# Reshaping a minibinder against a bacterial protein-tyrosine-phosphatase

The surface covered by the binder on this Enterobacteriaceae protein-tyrosine-phosphatase is a largely hydrophobic patch, where side chains from strands, helices and loops meet, with charged residues on its flanks. Nothing here was tested at the bench: the structures and all effects on binding were computed.

Target sequence: MKGHYNAILVVCTGNICRSPAGERILRSCLPEMTVDSAGISALSGECADPVILQTARNYGFSLEGHIARQLTPAMCREYDLILTMEKNHIEAVTRMAMEARGKTFLFGYWLQQLEIADPYRRGREISDLIFKQLLSSAEEWVKVFQQIE

Starting minibinder, 68 residues: QKAPFTEESVELYDKLEAILFRMVQKLRKGETDNSEDKREYERLAREFSKEHGAEFPFLSDLFKKLFQ

Structure prediction before any mutation:
Amino acid sequence: MKGHYNAILVVCTGNICRSPAGERILRSCLPEMTVDSAGISALSGECADPVILQTARNYGFSLEGHIARQLTPAMCREYDLILTMEKNHIEAVTRMAMEARGKTFLFGYWLQQLEIADPYRRGREISDLIFKQLLSSAEEWVKVFQQIE
Amino acid sequence: QKAPFTEESVELYDKLEAILFRMVQKLRKGETDNSEDKREYERLAREFSKEHGAEFPFLSDLFKKLFQ
Repeated sequence: MKGHYNAILVVCTGNICRSPAGERILRSCLPEMTVDSAGISALSGECADPVILQTARNYGFSLEGHIARQLTPAMCREYDLILTMEKNHIEAVTRMAMEARGKTFLFGYWLQQLEIADPYRRGREISDLIFKQLLSSAEEWVKVFQQIE
Repeated sequence: QKAPFTEESVELYDKLEAILFRMVQKLRKGETDNSEDKREYERLAREFSKEHGAEFPFLSDLFKKLFQ
């Protein structure tokens, strides 16, 4: 296989806060790629959490239309790259599909392997913090993709 | 060449990822000498490929584009 990276899956636990935000940020930065998201233990069918949705708006991003979905082994195989929020998410993906380990990295990998904490029900200040972390992390991934293309 | 992916495979991969991460961080800081890390990465990558007959697409591509 030759390395063209056309599809990225962003993963967090619930798929209502961190991974929808990461998905929409990366999709904005990488319009030629498919960028989707899923959850390790997803609140399947739910929209993005209202707090992160408003935080995203404040930074110029829309999370409208997001519907949470459960990560499956098939999804782990379908994407070229899997970006997670925490190291325990990497472990969960690996348990689900061990062969996916080689394409699974932290969203904050290039920021000294930053783990991006769950903002769910922790207020607007935490939501703002993790959104800034997602923005900075995405910027670094864009730089890396530019270097290998 | 179809060796199944095992816990040992994951451990070897983790070593490769750590080395490559260090090499990329050095490169981004403007450091030019990665020769020791490059040799170790290549050694372990050969070991993995020999045992499993597969490559890690992203790490392999990153290494090739940046350090070959």

The binder's first helix lay across target M98, R101, F105, Y109 and W110, with salt bridges to target R101 and E140. Its third helix set F58 among target Y5, L81, F105, W141, V144 and I148. Every substitution below was made in the binder, on the best design so far.

## Trial 1: D14Y and K65V

The predicted outcome of D14Y with K65V was a large loss of binding. In the first helix, D14 had formed a salt bridge with target R101, while K65 in the third had rested against target I148. The variant could not be placed reliably on the target, so its contacts were unknown. Losing the charge pair was a plausible cause, but the substitutions could not be separated.

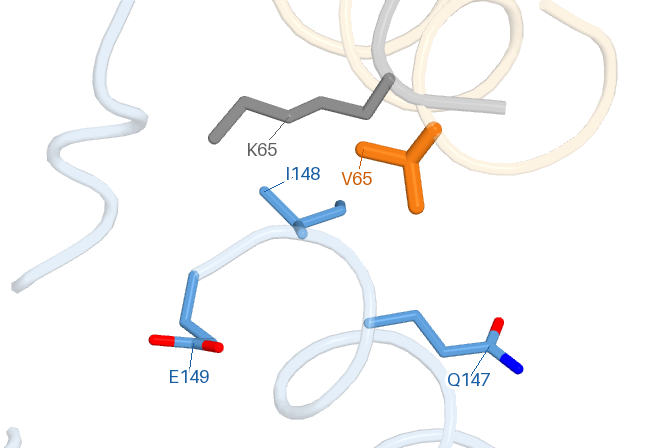
K65V is shown with the old side chain in gray, the new one in orange, and target Q147, I148 and E149 in blue. These views use one predicted model apiece and draw its polar contacts as dashes; the text goes by what most predictions agree on, which may be fewer bonds.

## Trial 2: D14A and K65L

With D14A and K65L, the binder was predicted to rank below the best design so far. A14 made no lasting contact, L65 lay against target M1 instead of I148, and binder E17 lost its hydrogen bond to target Y109. Alanine cannot pair with target R101, which again cast suspicion on position 14 without clearing position 65.

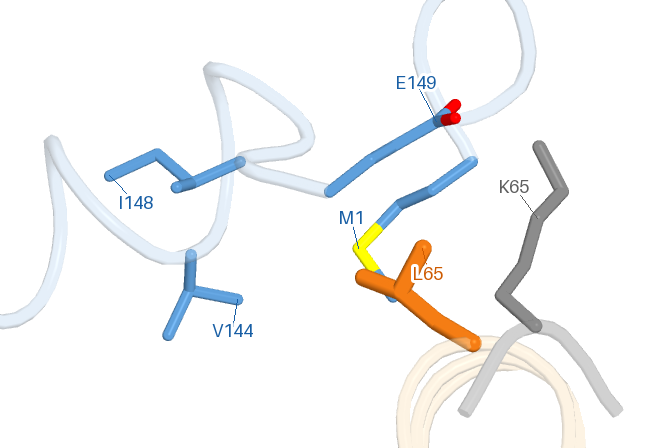
K65L is shown with target M1, V144, I148 and E149.

## Trial 3: Y13D

Y13D pushed modelled binding sharply downward. This first-helix tyrosine had lain against target R101 and G102, and with aspartate no dependable complex emerged. An acid near an arginine might look attractive, but the site probably needed a broad ring to cover the arginine's flank and the glycine backbone.

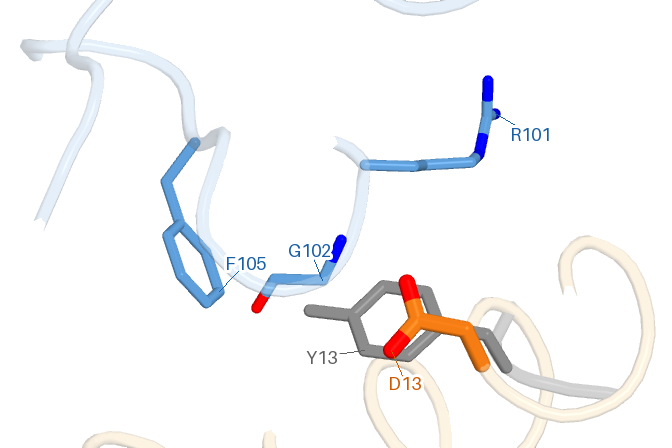
Y13D appears beside target R101, G102 and F105.

## Trial 4: F58L and L66F

The computed effect of F58L and L66F on binding was detrimental. In the third helix, F58 had nestled among target Y5, L81, F105, W141, V144 and I148, whereas L66 had only grazed target Q147. The variant's placement was uncertain. Leucine may have underfilled that hydrophobic hollow, although the added bulk at 66 could also have contributed.

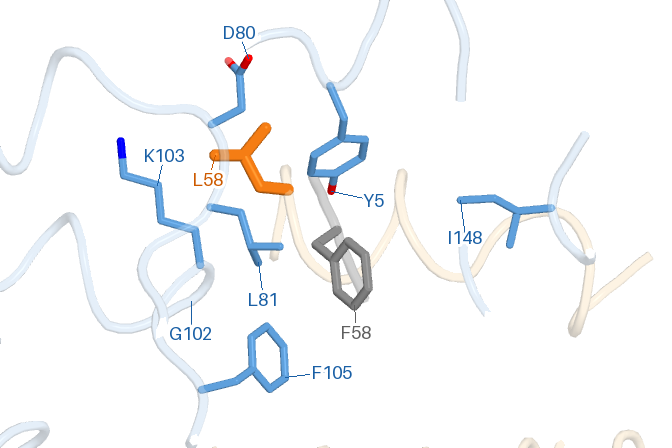
F58L is drawn among target residues including Y5, L81, F105 and I148.

## Trial 5: F5Y

Carrying F5Y, the binder was expected to bind the target about as before. Either ring, extending from the loop ahead of the first helix, rested on target M98 and E99. The hydroxyl added no new contact, and the starting design remained the best so far.

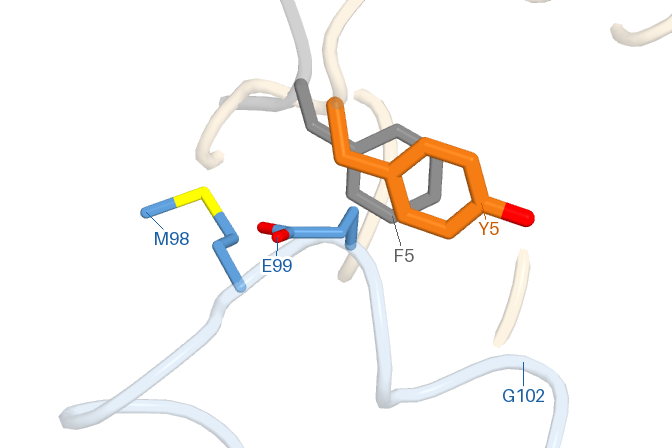
F5Y is shown near target M98, E99 and G102.

## Trial 6: F21Y

The predicted outcome of F21Y was a gain in binding. The first-helix ring kept its packing against target Y109 and Q113, and the tyrosine added a hydrogen bond to the backbone of target Q112. Loops often leave backbone groups available, so a ring with a polar tip probably suited this spot. F21Y was carried forward.

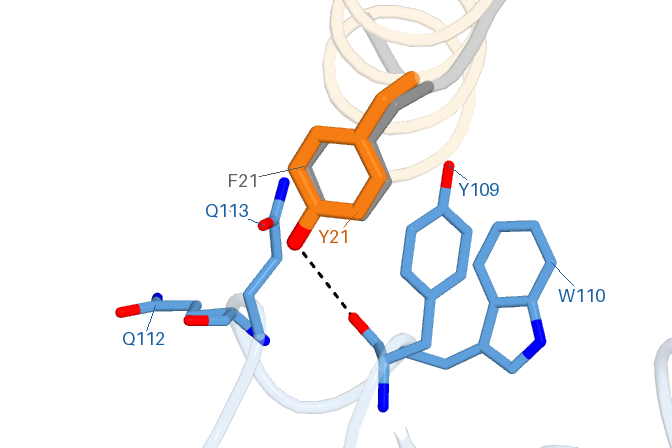
F21Y appears with target Y109, W110, Q112 and Q113.

## Trial 7: R28Q

With R28Q, the binder fell below the best design so far in predicted binding. Late in the first helix, R28 had lain against target W110, hydrogen-bonded to its backbone and formed a salt bridge with target E140. Glutamine kept none of this, presumably because it is shorter and uncharged.

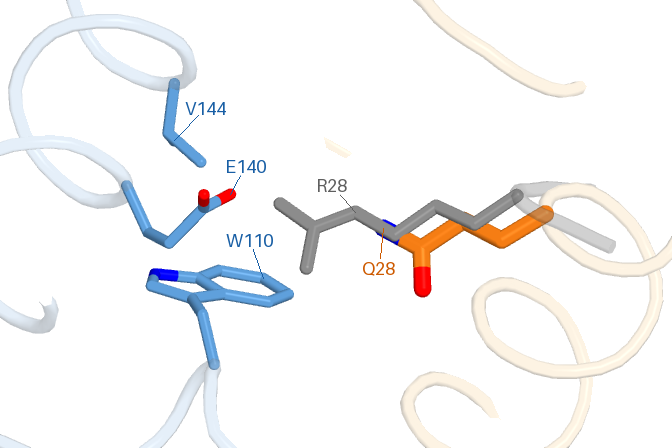
R28Q is shown with target W110, E140 and V144.

## Trial 8: F5Y and Y13F

Together, F5Y and Y13F pushed computed binding upward, and both were kept. Binder Y5 still rested on target M98 and E99. F13 gave up the tyrosine's hydrogen bond to the target G102 backbone but now packed against target F105 as well as R101 and G102, while binder E17 lost its salt bridge to R101. Since F5Y alone had been neutral, better nonpolar packing at 13 was the likelier explanation, though Y13F was not tested alone.

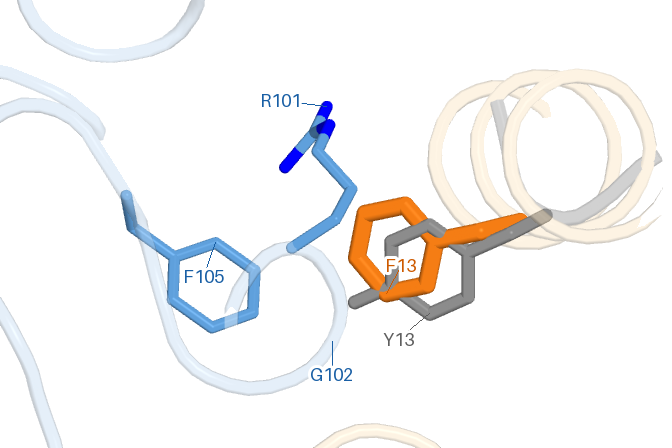
Y13F is drawn beside target R101, G102 and F105.

## Trial 9: Q25M and P57R

The modelled effect of Q25M and P57R on binding was favorable. In the first helix, Q25 had lacked a stable partner, whereas methionine reached the target's W110. At the start of the third helix, proline had only brushed target Y5, while arginine lay against both H4 and Y5 of the target. Long, flexible side chains can settle along aromatic rings, so either might have supplied the gain. Both were carried forward.

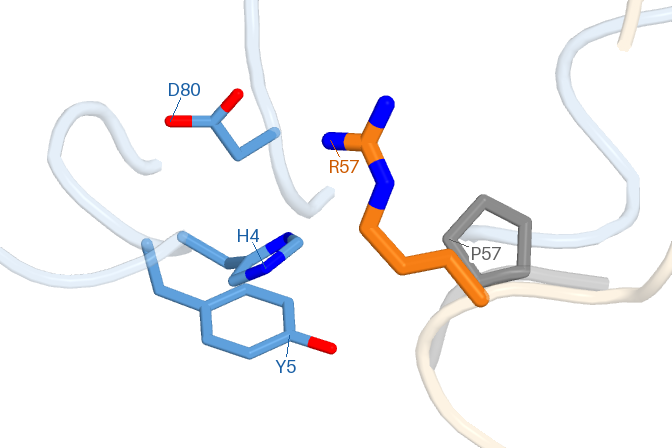
P57R is shown with target H4, Y5 and D80.

## Trial 10: S35A and F56L

Given S35A and F56L, the binder was expected to bind much as before. Position 35, in the second helix, held no contact with the target as either residue. In the loop before the third helix, leucine gave up only a glancing touch on target G102. Little interface was at stake, and neither substitution was kept.

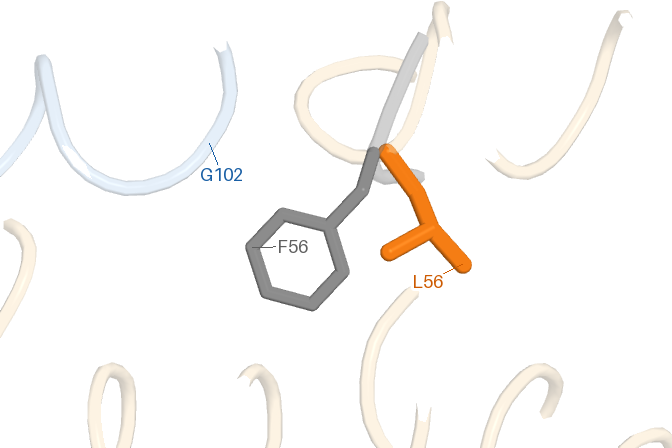
F56L appears near target G102.

## Trial 11: K64R

The predicted outcome of K64R was no real change in binding. Although it sat in the third helix, position 64 did not engage the target as lysine or as arginine, and the charge was conserved. Lysine stayed.

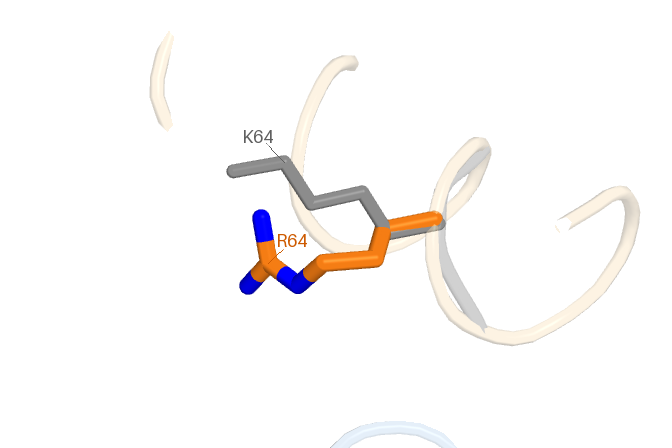
K64R is shown with no target residue close enough to draw.

## Trial 12: E11A and K50R

With E11A and K50R, the binder was predicted to rank alongside the best design so far, which stayed unchanged. These positions, in the first and second helices, had no persistent target contact before or after. Binder R28 lost its hydrogen bond to the target W110 backbone, apparently at little cost.

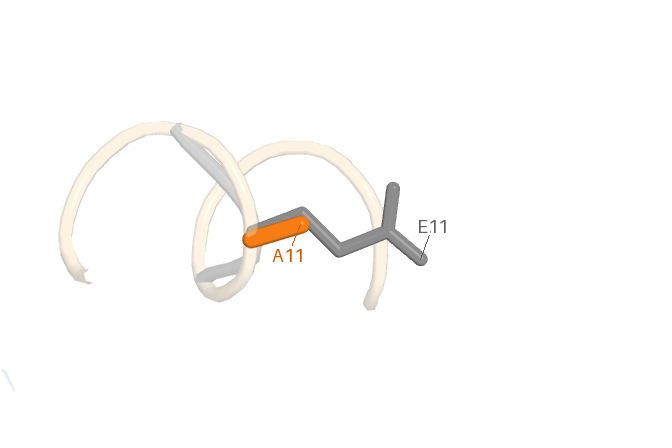
E11A is drawn without target residues, as none lies near enough.

## Trial 13: Y21V

Y21V drove predicted binding steeply downward. In the best design so far, the tyrosine had packed against target Y109 and Q113 and hydrogen-bonded to their backbones. Valine kept only the Y109 packing, and binder M25 came away from target W110. New contacts from binder V10 to target T94, and from binder E17 to target R101 and F105, did not compensate. Valine was probably too short to span this loop, and it had no hydroxyl to offer.

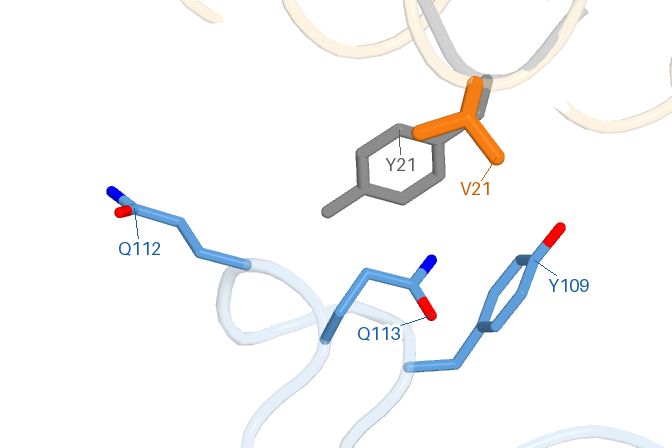
Y21V is shown with target Y109, Q112 and Q113.

## Trial 14: K65A

The computed effect of K65A on binding was neutral, and it was not kept. Lysine had lain along target Q147 and I148, which alanine scarcely reached. Meanwhile binder L66 settled against Q147, and binder E17 regained its salt bridge to target R101. The lysine therefore seemed dispensable, pointing toward D14 in trials 1 and 2, although valine or leucine at 65 need not behave like alanine.

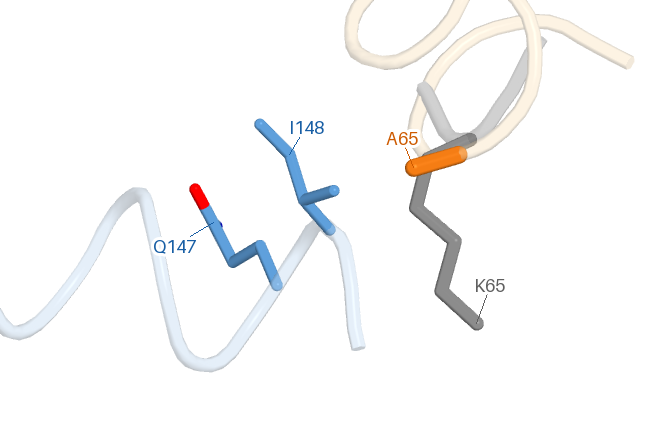
K65A appears beside target Q147 and I148.

## Trial 15: F63Y and L66Y

Bearing F63Y and L66Y in its third helix, the binder was expected to bind about as readily as before. Position 63 stayed out of the interface. Y66 packed against target Q147 and hydrogen-bonded to it, where leucine had merely skimmed it, while binder R28 lost its bond to the target W110 backbone. A hydrogen bond at the rim competes with water and may have been worth little. The pair was set aside.

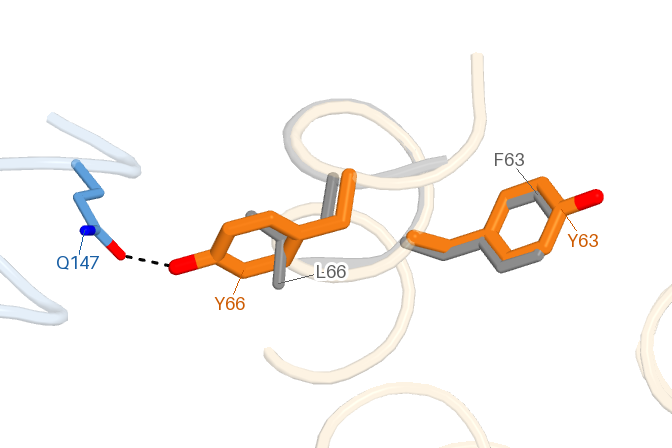
L66Y and F63Y are shown with target Q147.

## Trial 16: F13N and V24M

The predicted outcome of F13N with V24M was a loss of binding. Asparagine hardly reached target R101 and G102 and lost the ring's contact with target F105. Further along the first helix, M24 rested on target W110 as valine had. Binder E17 gained contacts with R101 and F105, and binder E55 with target E99, without rescuing the design. The result echoed Y13D in suggesting a need for a ring at 13, though V24M could have shared the blame.

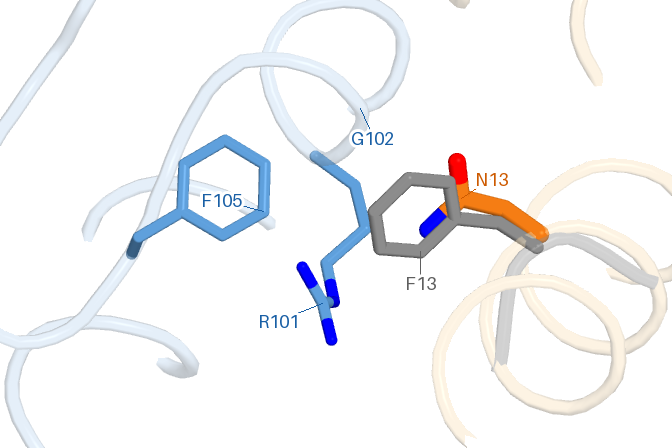
F13N is drawn with target R101, G102 and F105.

## Trial 17: E7L and K65A

With E7L and K65A, the binder stood level with the best design so far in modelled binding and did not replace it. Early in the first helix, glutamate and leucine alike only grazed target M98. A65 again drew back from target Q147 and I148, with the same gains at binder E17 and L66 as in trial 14. The leucine apparently found little to bury itself against.

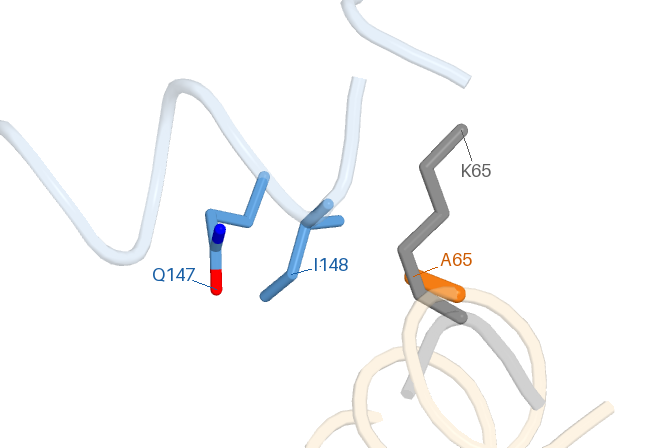
K65A is shown next to target Q147 and I148.

## Trial 18: R28Y and K65Y

R28Y and K65Y together pushed computed binding far downward. Y28 only brushed target W110, losing the backbone hydrogen bond and the salt bridge to target E140, and binder M25 also left W110. Y65 retained target Q147 but not I148. Binder V10 and E17 gained the same contacts as in trial 13. Given R28Q, losing the arginine was the likelier cause, although the tyrosine at 65 might have deepened the loss.

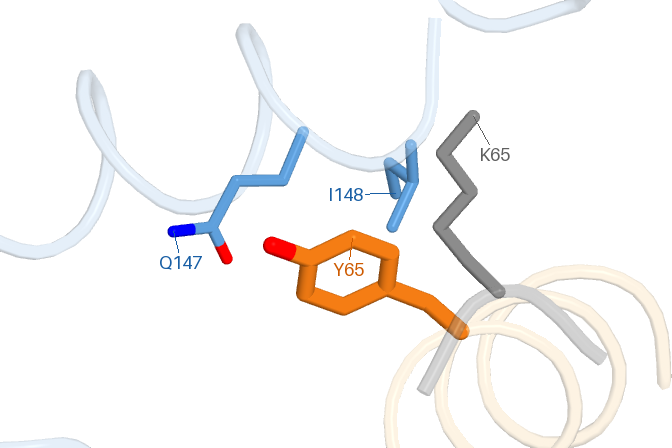
K65Y appears with target Q147 and I148.

## Trial 19: L59Y and L66Y

The predicted effect of L59Y and L66Y on binding was strongly detrimental. In the third helix, Y59 kept leucine's contact with target F105 and added a hydrogen bond to target Y109, while Y66 bonded to target Q147. However, binder E17 lost its own bond to Y109, and binder M25 and F58 both lost target W110. Because L66Y had been tolerated alongside F63Y, a reasonable inference was that tyrosine at 59 crowded the middle of the interface.

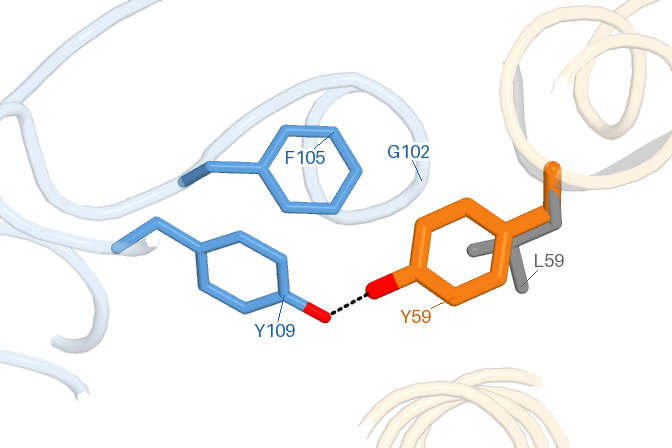
L59Y is shown with target G102, F105 and Y109.

## The best design overall

The design from trial 9 finished best, carrying F5Y, Y13F, F21Y, Q25M and P57R. It was predicted to bind far better than the start, and its interface was modelled with confidence.

Final sequence: QKAPYTEESVELFDKLEAILYRMVMKLRKGETDNSEDKREYERLAREFSKEHGAEFRFLSDLFKKLFQ

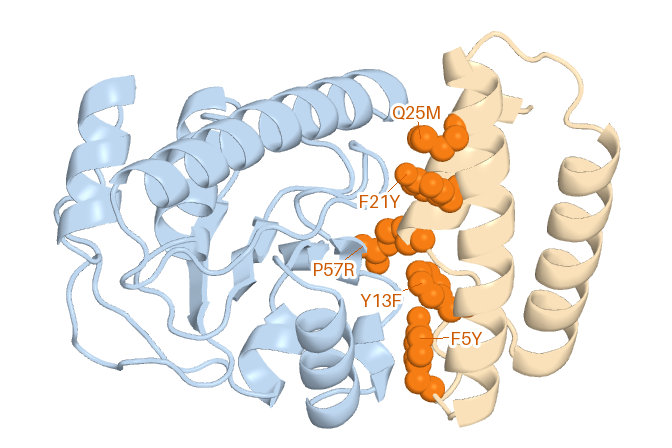
The whole final complex is shown with the target in pale blue, the binder in pale orange, and side chains that differ from the start as orange spheres.

## What this target wants from a binder

The predictions favored a hydrophobic center of well-fitted side chains: binder F58 in the hollow around target L81, F105 and W141, L59 against target F105, and a ring at 13, probably best as phenylalanine, over target R101 and G102. At binder position 21 they favored tyrosine, which both covered the target loop from Y109 to Q113 and bonded to its backbone. Binder M25 on target W110 and binder R57 on target H4 and Y5 helped as a pair.

On the flanks, the predictions favored complementary charge, with arginine at 28 facing target E140 and, on less direct evidence, aspartate at 14 facing target R101. They argued against removing those charges or the rings at 13 and 21. Paired substitutions also cautioned against shrinking 58 or enlarging 59. Changes at the rim or off the interface mostly offered little, and an added hydrogen bond accompanied a predicted gain only where the existing packing survived.